# Nanobody mutations against a tail fiber protein

Target, a tail fiber protein (possibly a single domain of it): MKQALLTSYVKATGKRGSRIKVTGGINSAMYPFDSAISVEENHAVAAGHYVYEMNKMRGGDGRVWTITDGGSTPDTNGYAFIITLGTV

Starting nanobody, numbered sequentially along the chain: QVQLVESGGGLVQAEGSLRLSCLVSGDAQYPILIGWYRQAPGKQREFVARIIIGFGTEYADSVRGRFTISKDNSKKTLYLQMGSLQPEDTAVYYCRLFDGRWYWGQGTQVTVSS

The predicted pose of the binder on its target:
Amino acid sequence: MKQALLTSYVKATGKRGSRIKVTGGINSAMYPFDSAISVEENHAVAAGHYVYEMNKMRGGDGRVWTITDGGSTPDTNGYAFIITLGTV
Amino acid sequence: QVQLVESGGGLVQAEGSLRLSCLVSGDAQYPILIGWYRQAPGKQREFVARIIIGFGTEYADSVRGRFTISKDNSKKTLYLQMGSLQPEDTAVYYCRLFDGRWYWGQGTQVTVSS
Repeated sequence: MKQALLTSYVKATGKRGSRIKVTGGINSAMYPFDSAISVEENHAVAAGHYVYEMNKMRGGDGRVWTITDGGSTPDTNGYAFIITLGTV
Repeated sequence: QVQLVESGGGLVQAEGSLRLSCLVSGDAQYPILIGWYRQAPGKQREFVARIIIGFGTEYADSVRGRFTISKDNSKKTLYLQMGSLQPEDTAVYYCRLFDGRWYWGQGTQVTVSS
């Protein structure tokens, strides 16, 4: 089974630093942006944290979500990551 | 749990070449990001090269054109081919992996003599 996650940059406000928003299915989450690393790494790390949390919510069947591919979105506002459910 | 074991370090003459290996063992079957960092004496650890799933490779400017990162998924091994080595490349080289959590190897020493 495969799904897509979308990531996008969220600029800083007066109260919080910039973030990466990860959207999957009906849920989204925000992760800190680290200016010391590349844009691609920021998006990939945020997507990885999101998938880690998805897997924590899974019960008992021995399958986990893994990121198996990725790339920029057509409008260049963010990135897409392909997640695959399978045994490891 | 994931373990990263570097090898291939040693002493080499300036302008020489060296290939580092990083064997990935344990549960990290599908790394999102894997790469190399280095720490010279008295300096902070710095990025050298990485592979990001779906995006390809990135290099620090100081090594671009001289170093090549690659991986062999069947052997679960990351490589760093280092060419045109200079004394300023002398450092402990570390493998690093992210699969939702970060892991470091223990490092391998590279010494480039003039």

All structures and binding outcomes here are computed, not measured.

## Trial 1: L33I

Q: The starting nanobody is the first template, meaning the best design so far. Its Leu33, in CDR1, rests against the target's helical Glu41. What does L33I do?

A: The mutation is expected to enhance affinity and enters the template. Ile33 keeps the Glu41 contact and adds target Ala44. Branching nearer the backbone probably fits this helix face better.

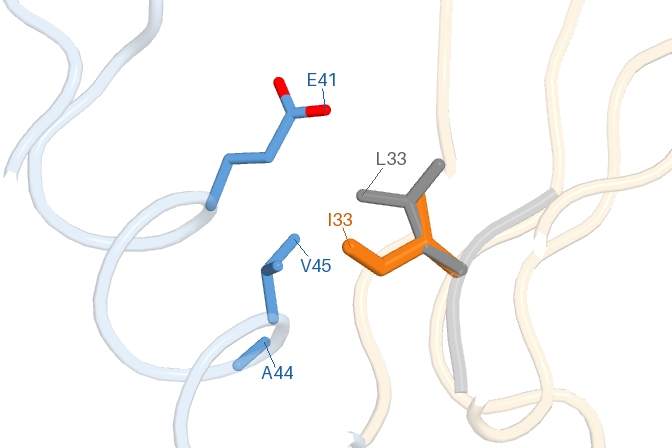
L33I beside target Glu41, Ala44 and Val45, with the old side chain gray, the new one orange and target residues blue. Here and below, any dashes link polar atoms that lie close in one sampled model; the text goes by what most predictions agree on, which may be fewer bonds.

## Trial 2: G54V/F98G/G100S

Q: In the binder, Gly54 (CDR2) grazes target Asp69 to Gly71. In CDR3, Phe98 lies on target Val45, Gly48 and His49, while Gly100 brushes Gly48, His49 and Tyr52. How does G54V/F98G/G100S fare?

A: It scores far below the template. Val54 meets target Asp69, Gly70 and Phe81, and Ser100 makes a backbone hydrogen bond to His49, but Gly98 has no lasting contact and the binder shifts. Losing the ring and crowding position 54 are both plausible causes.

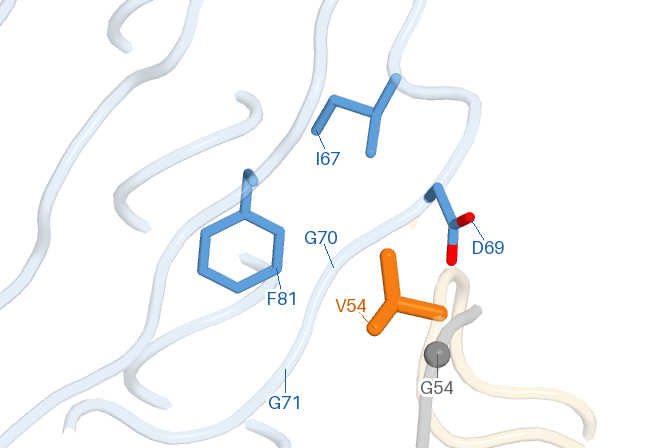
G54V with target Ile67, Asp69, Gly70, Gly71 and Phe81.

## Trial 3: Q29I/Y30N/G100Y

Q: In CDR1, Gln29 skims target Val88 and Tyr30 leans on target Thr68. Binder Gly100 sits lightly near Tyr52. What follows from Q29I/Y30N/G100Y?

A: The set is computed to be favorable and becomes the template. Ile29 packs against Val88, and Tyr100 against Tyr52. Asn30 contacts target Thr66 and hydrogen-bonds to the backbone of Ile67, in a strand. Binder Glu58 loses a hydrogen bond to Ser38 but also escapes the like charge of Glu41. Any of the three mutations could contribute.

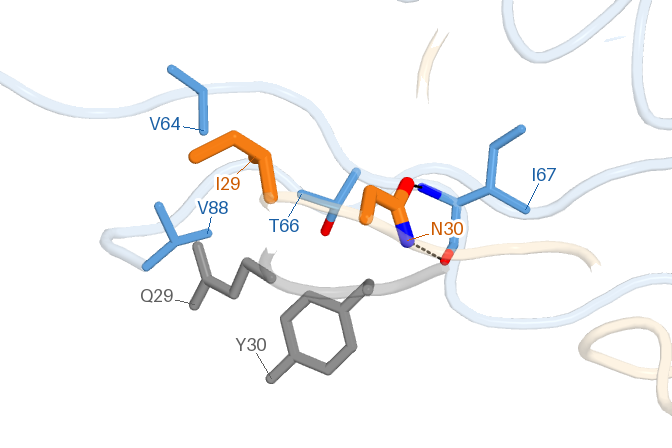
Y30N and Q29I with target Val64, Thr66, Ile67 and Val88, the old binder overlaid on the new pose.

## Trial 4: I53V

Q: Ile53 in CDR2 lies along the target strand at Ile67, Thr68 and Asp69. Does I53V matter?

A: Predicted affinity is essentially unchanged, so the template stays. Val53 holds Ile67 and Thr68, suggesting that the Asp69 contact is dispensable.

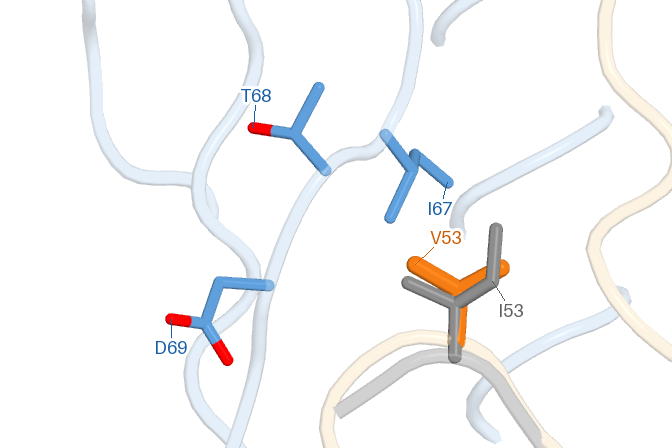
I53V with target Ile67, Thr68 and Asp69.

## Trial 5: F98Y

Q: Binder Phe98 now covers target Val45 and His49. What does F98Y bring?

A: It scores level with the template and is not kept. Tyr98 stays on Val45 and hydrogen-bonds to His49. That bond may only repay the cost of taking the hydroxyl out of water.

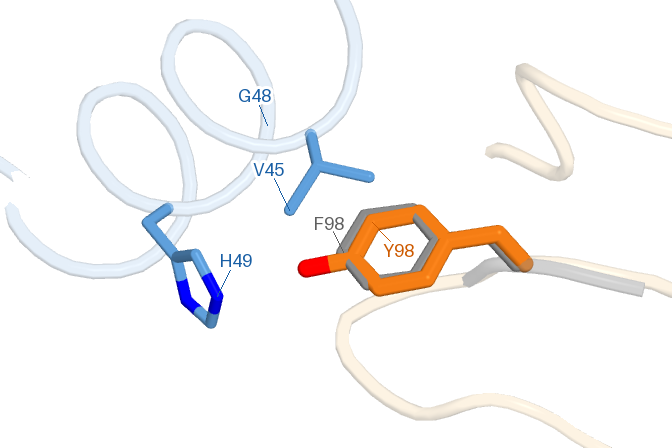
F98Y with target Val45, Gly48 and His49.

## Trial 6: I32E/G54R/Y100S

Q: Binder Ile32 (CDR1) touches target Ala44 and Ile67, Gly54 borders Asp69 and Gly70, and Tyr100 rests on Tyr52. What happens with I32E/G54R/Y100S?

A: The combination is computed to be strongly unfavorable. The complex cannot be modelled reliably, so no new contacts can be read. A charge in a nonpolar patch, bulk at 54 and a missing ring could each hurt.

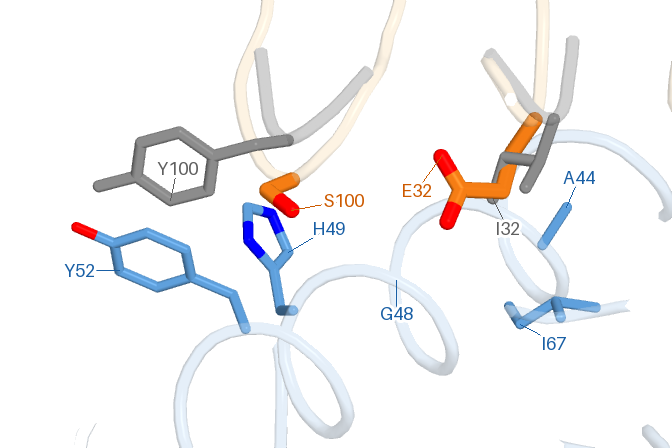
I32E and Y100S with target Ala44, Gly48, His49, Tyr52 and Ile67.

## Trial 7: N30E/F55M/F98Y/Y100D

Q: Binder Asn30 bonds to the target's Ile67 backbone, and Phe55 (CDR2) spans Gly70, Gly71, Tyr79 and Phe81. Binder Phe98 and Tyr100 cover Val45, His49 and Tyr52. How does N30E/F55M/F98Y/Y100D compare?

A: A large reduction in affinity is expected. Glu30 loses the hydrogen bond, and Asp100 finds no stable partner. Met55 sits on target Glu40, Tyr79 and Phe81, while Tyr98 behaves as it did alone. The losses at 30 and 100 seem the likeliest causes.

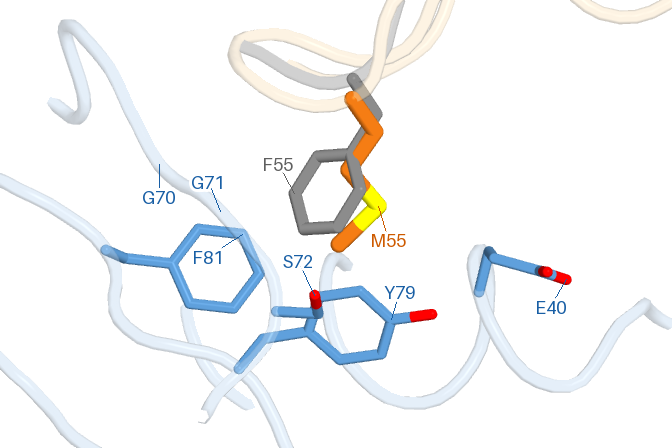
F55M with target Glu40, Gly70, Gly71, Ser72, Tyr79 and Phe81.

## Trial 8: G54K

Q: Binder Gly54 has only glancing contact with target Asp69 and Gly70. What is the effect of G54K?

A: This single mutation scores far below the template. Lys54 reaches Asp69 but forms no salt bridge, while binder Ile29 loses Val88 and Ile53 loses Asp69. The loop may need glycine's small size or unusual backbone angles.

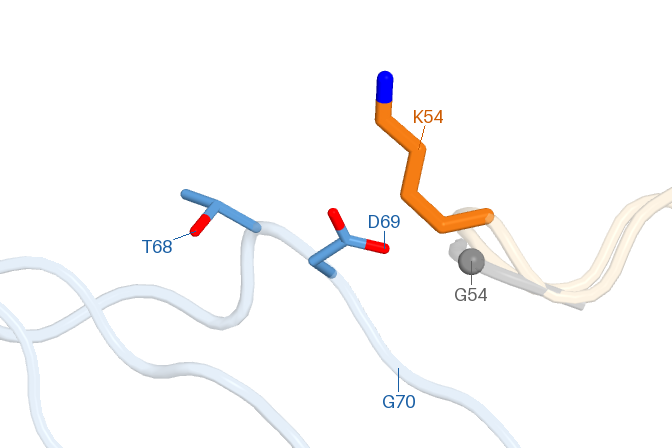
G54K with target Thr68, Asp69 and Gly70.

## Trial 9: I29F/R50Y/F98N

Q: Binder Ile29 contacts target Val88, Arg50 (CDR2) forms a salt bridge with Glu41, and Phe98 covers Val45 and His49. Where does I29F/R50Y/F98N land?

A: It is computed to be highly unfavorable. Tyr50 touches Glu41 and hydrogen-bonds to target Ser38, but the salt bridge is gone. Phe29 has no steady partner, Asn98 scarcely reaches Val45, and binder Asn30 leaves the strand. A new bond from binder Tyr37 to Glu41 apparently cannot offset these losses.

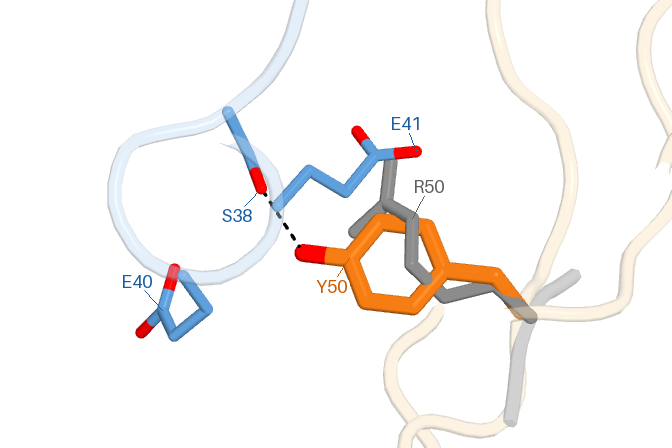
R50Y with target Ser38, Glu40 and Glu41.

## Trial 10: I29L/G54M/F98V

Q: Binder Ile29 sits on target Val88, Gly54 beside Asp69 and Gly70, and Phe98 on Val45 and His49. What comes of I29L/G54M/F98V?

A: The mutations are expected to reduce affinity sharply. Met54 spreads over target Gly70, Gly71, Tyr79 and Phe81, but neighboring Ile53 loses Thr68 and Asp69. Leu29 and Val98 make only faint contact. Filling space at 54 may come at the expense of existing packing.

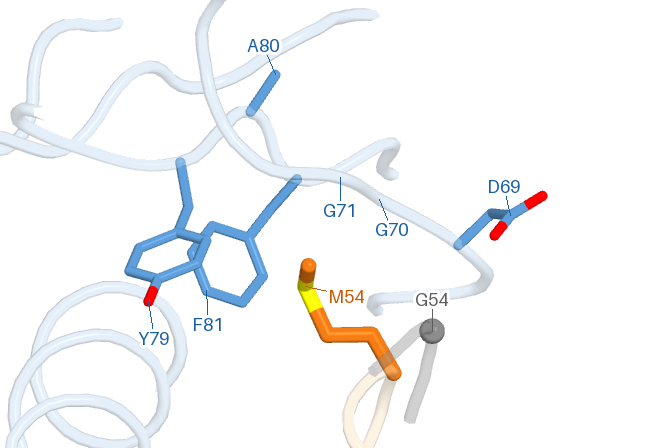
G54M with target Asp69, Gly70, Gly71, Tyr79, Ala80 and Phe81.

## Trial 11: I33L

Q: Binder Ile33 touches target Glu41 and Ala44. What does I33L do in this template?

A: It scores below the template. Leu33 keeps only Glu41, although binder Tyr37 gains a hydrogen bond to that residue. Mirroring trial 1, this suggests that reaching Ala44 matters.

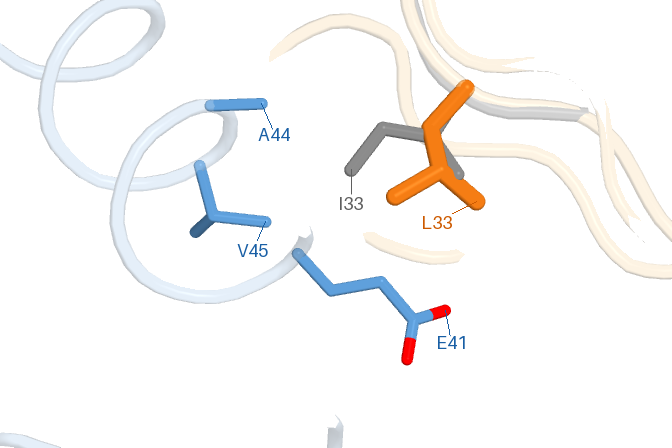
I33L with target Glu41, Ala44 and Val45.

## Trial 12: I33V/G54T/F55V

Q: Binder Ile33 meets target Glu41 and Ala44, Gly54 skirts Asp69 and Gly70, and Phe55 covers Gly70, Gly71, Tyr79 and Phe81. How does I33V/G54T/F55V perform?

A: The set is computed to be unfavorable. Thr54 takes over Phe55's partners, Val55 retains only Tyr79, and binder Arg96 gains a salt bridge to Glu41. Val33 misses Ala44, so branching without length may not suffice, though its effect is not isolated.

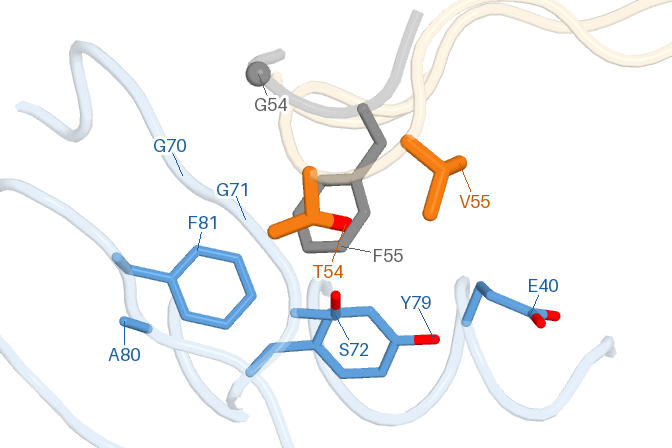
G54T and F55V with target Glu40, Gly70, Gly71, Ser72, Tyr79, Ala80 and Phe81.

## Trial 13: P31I/I53V/F55M/D99E

Q: Binder Pro31 (CDR1) and Asp99 (CDR3) have no regular partners. Ile53 lines target Ile67 to Asp69, and Phe55 covers Gly70, Gly71, Tyr79 and Phe81. What results from P31I/I53V/F55M/D99E?

A: This design scores above the template and replaces it. Met55 trades the glycines for target Glu40 while keeping both rings, and Val53 holds Ile67 and Thr68. Ile31 stays off the target, Glu99 grazes target Gly48, and binder Ile32 now packs there. Flexible methionine or a reshaped CDR1 might help, but the contacts single out no cause.

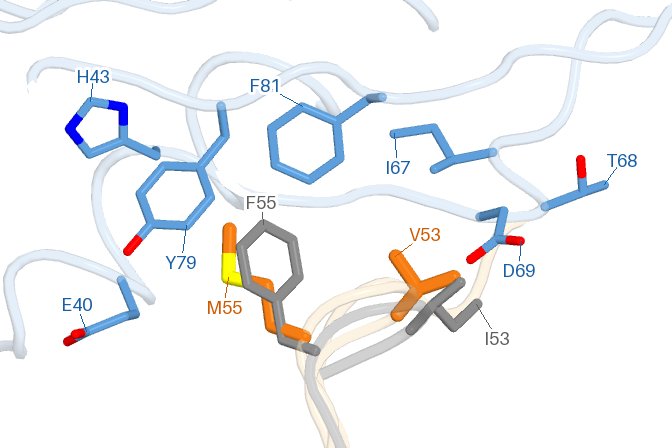
F55M and I53V with target Glu40, His43, Ile67, Thr68, Asp69, Tyr79 and Phe81.

## Trial 14: Y100H

Q: Binder Tyr100 lies against the target's helical Tyr52. How does Y100H compare?

A: The mutation is computed to be about neutral and is not adopted. His100 also packs on Tyr52, so a smaller ring seems adequate.

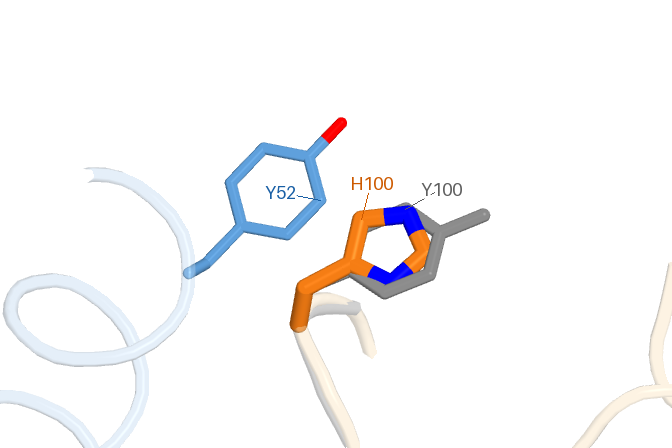
Y100H with target Tyr52.

## Trial 15: N30E/E58Y/F98Q/Y100F

Q: Binder Asn30 now bonds to the backbone of target Trp65 and Ile67, and Glu58 (CDR2) sits near like-charged Glu40. Binder Phe98 covers Val45 and His49, and Tyr100 meets Tyr52. What does N30E/E58Y/F98Q/Y100F do?

A: Affinity is expected to fall steeply. Tyr58 packs on Glu40 without the repulsion, and Phe100 touches His49 and Tyr52. However, Glu30 keeps only the Ile67 bond, Gln98 keeps only Val45, and binder Ile29, Ile32 and Ile33 each lose a partner. A loosened CDR1 and the missing ring at 98 may outweigh any gains.

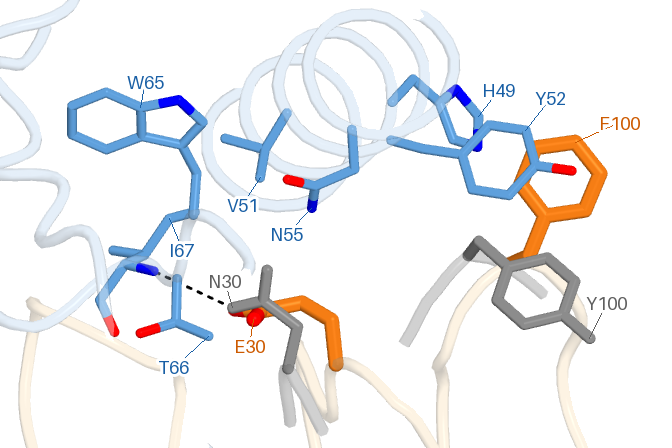
N30E and Y100F with target His49, Val51, Tyr52, Asn55, Trp65, Thr66 and Ile67.

## Trial 16: I32V/R50N/V53I/M55Q

Q: Binder Ile32 touches target Ala44, Gly48 and Ile67, and Arg50 pairs with Glu41. Binder Val53 lines Ile67 and Thr68, while Met55 meets Glu40, Tyr79 and Phe81. What is the outcome of I32V/R50N/V53I/M55Q?

A: It scores on a par with the template, which stays. Val32 gives up Gly48, Gln55 gives up Phe81, and Ile53 keeps both partners. Asn50 hydrogen-bonds to Glu41, while binder Arg96 supplies a salt bridge to it, possibly standing in for Arg50.

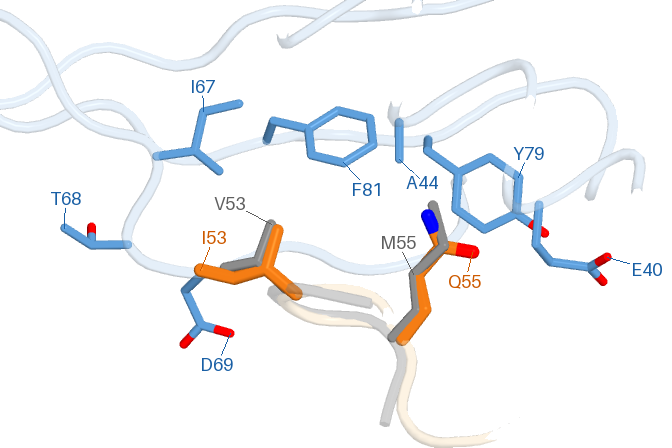
M55Q and V53I with target Glu40, Ala44, Ile67, Thr68, Asp69, Tyr79 and Phe81.

## Trial 17: N30K/R50V/I52N/V53N

Q: Binder Asn30 bonds to the target's Trp65 and Ile67 backbone, and Arg50 pairs with Glu41. In CDR2, Ile52 contacts target Glu40 and Glu41, and Val53 contacts Ile67 and Thr68. How does N30K/R50V/I52N/V53N fare?

A: It scores well below the template, a large drop. Lys30 touches Thr66 without the backbone bonds, Val50 cannot form a salt bridge, and Asn52 hardly reaches the glutamates. New hydrogen bonds, from Asn53 to the Ile67 backbone and binder Tyr37 to Glu41, apparently fail to compensate.

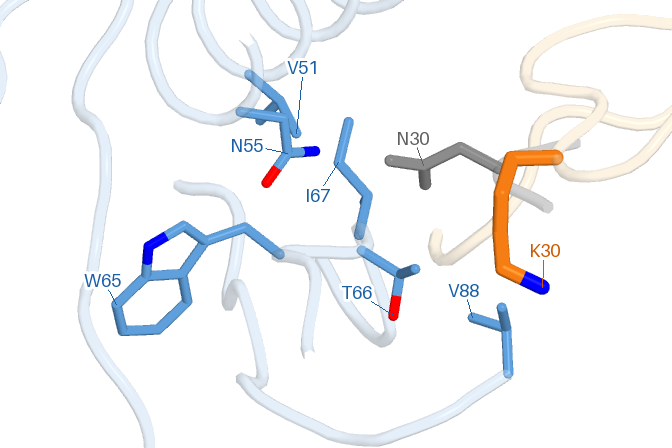
N30K with target Val51, Asn55, Trp65, Thr66, Ile67 and Val88.

## The final design

The best design comes from trial 13 and carries Q29I/Y30N/P31I/L33I/I53V/F55M/D99E/G100Y. It scores far above the start, with a confidently predicted interface.

Final sequence: QVQLVESGGGLVQAEGSLRLSCLVSGDAINIIIIGWYRQAPGKQREFVARIIVGMGTEYADSVRGRFTISKDNSKKTLYLQMGSLQPEDTAVYYCRLFEYRWYWGQGTQVTVSS

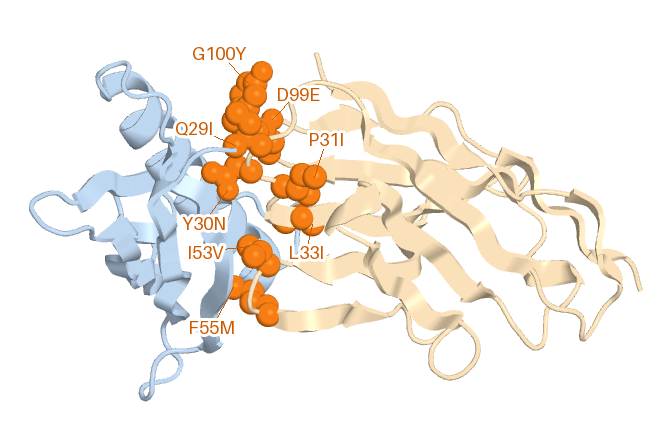
The final complex, with the target pale blue, the binder pale orange and side chains that differ from the start as orange spheres.

## What this target wants

Along the target's helical face, the predictions favor isoleucine at binder position 33, reaching Glu41 and Ala44, and aliphatic residues at 32 and 52. They favor rings at 98 (Phe or Tyr, on Val45 and His49) and 100 (Tyr or His, on Tyr52). Target Glu41 appears to want a positive partner, normally binder Arg50.

Around the target's strands, they favor binder Asn30 for backbone hydrogen bonds, Ile29 against Val88, Val or Ile at 53, and Met or Phe at 55 against Tyr79 and Phe81.

The predictions argue against replacing binder Gly54 or putting leucine at 33. Charges at 30 or 32 and nonaromatic residues at 98 or 100 also look best avoided, although these appear only alongside other mutations.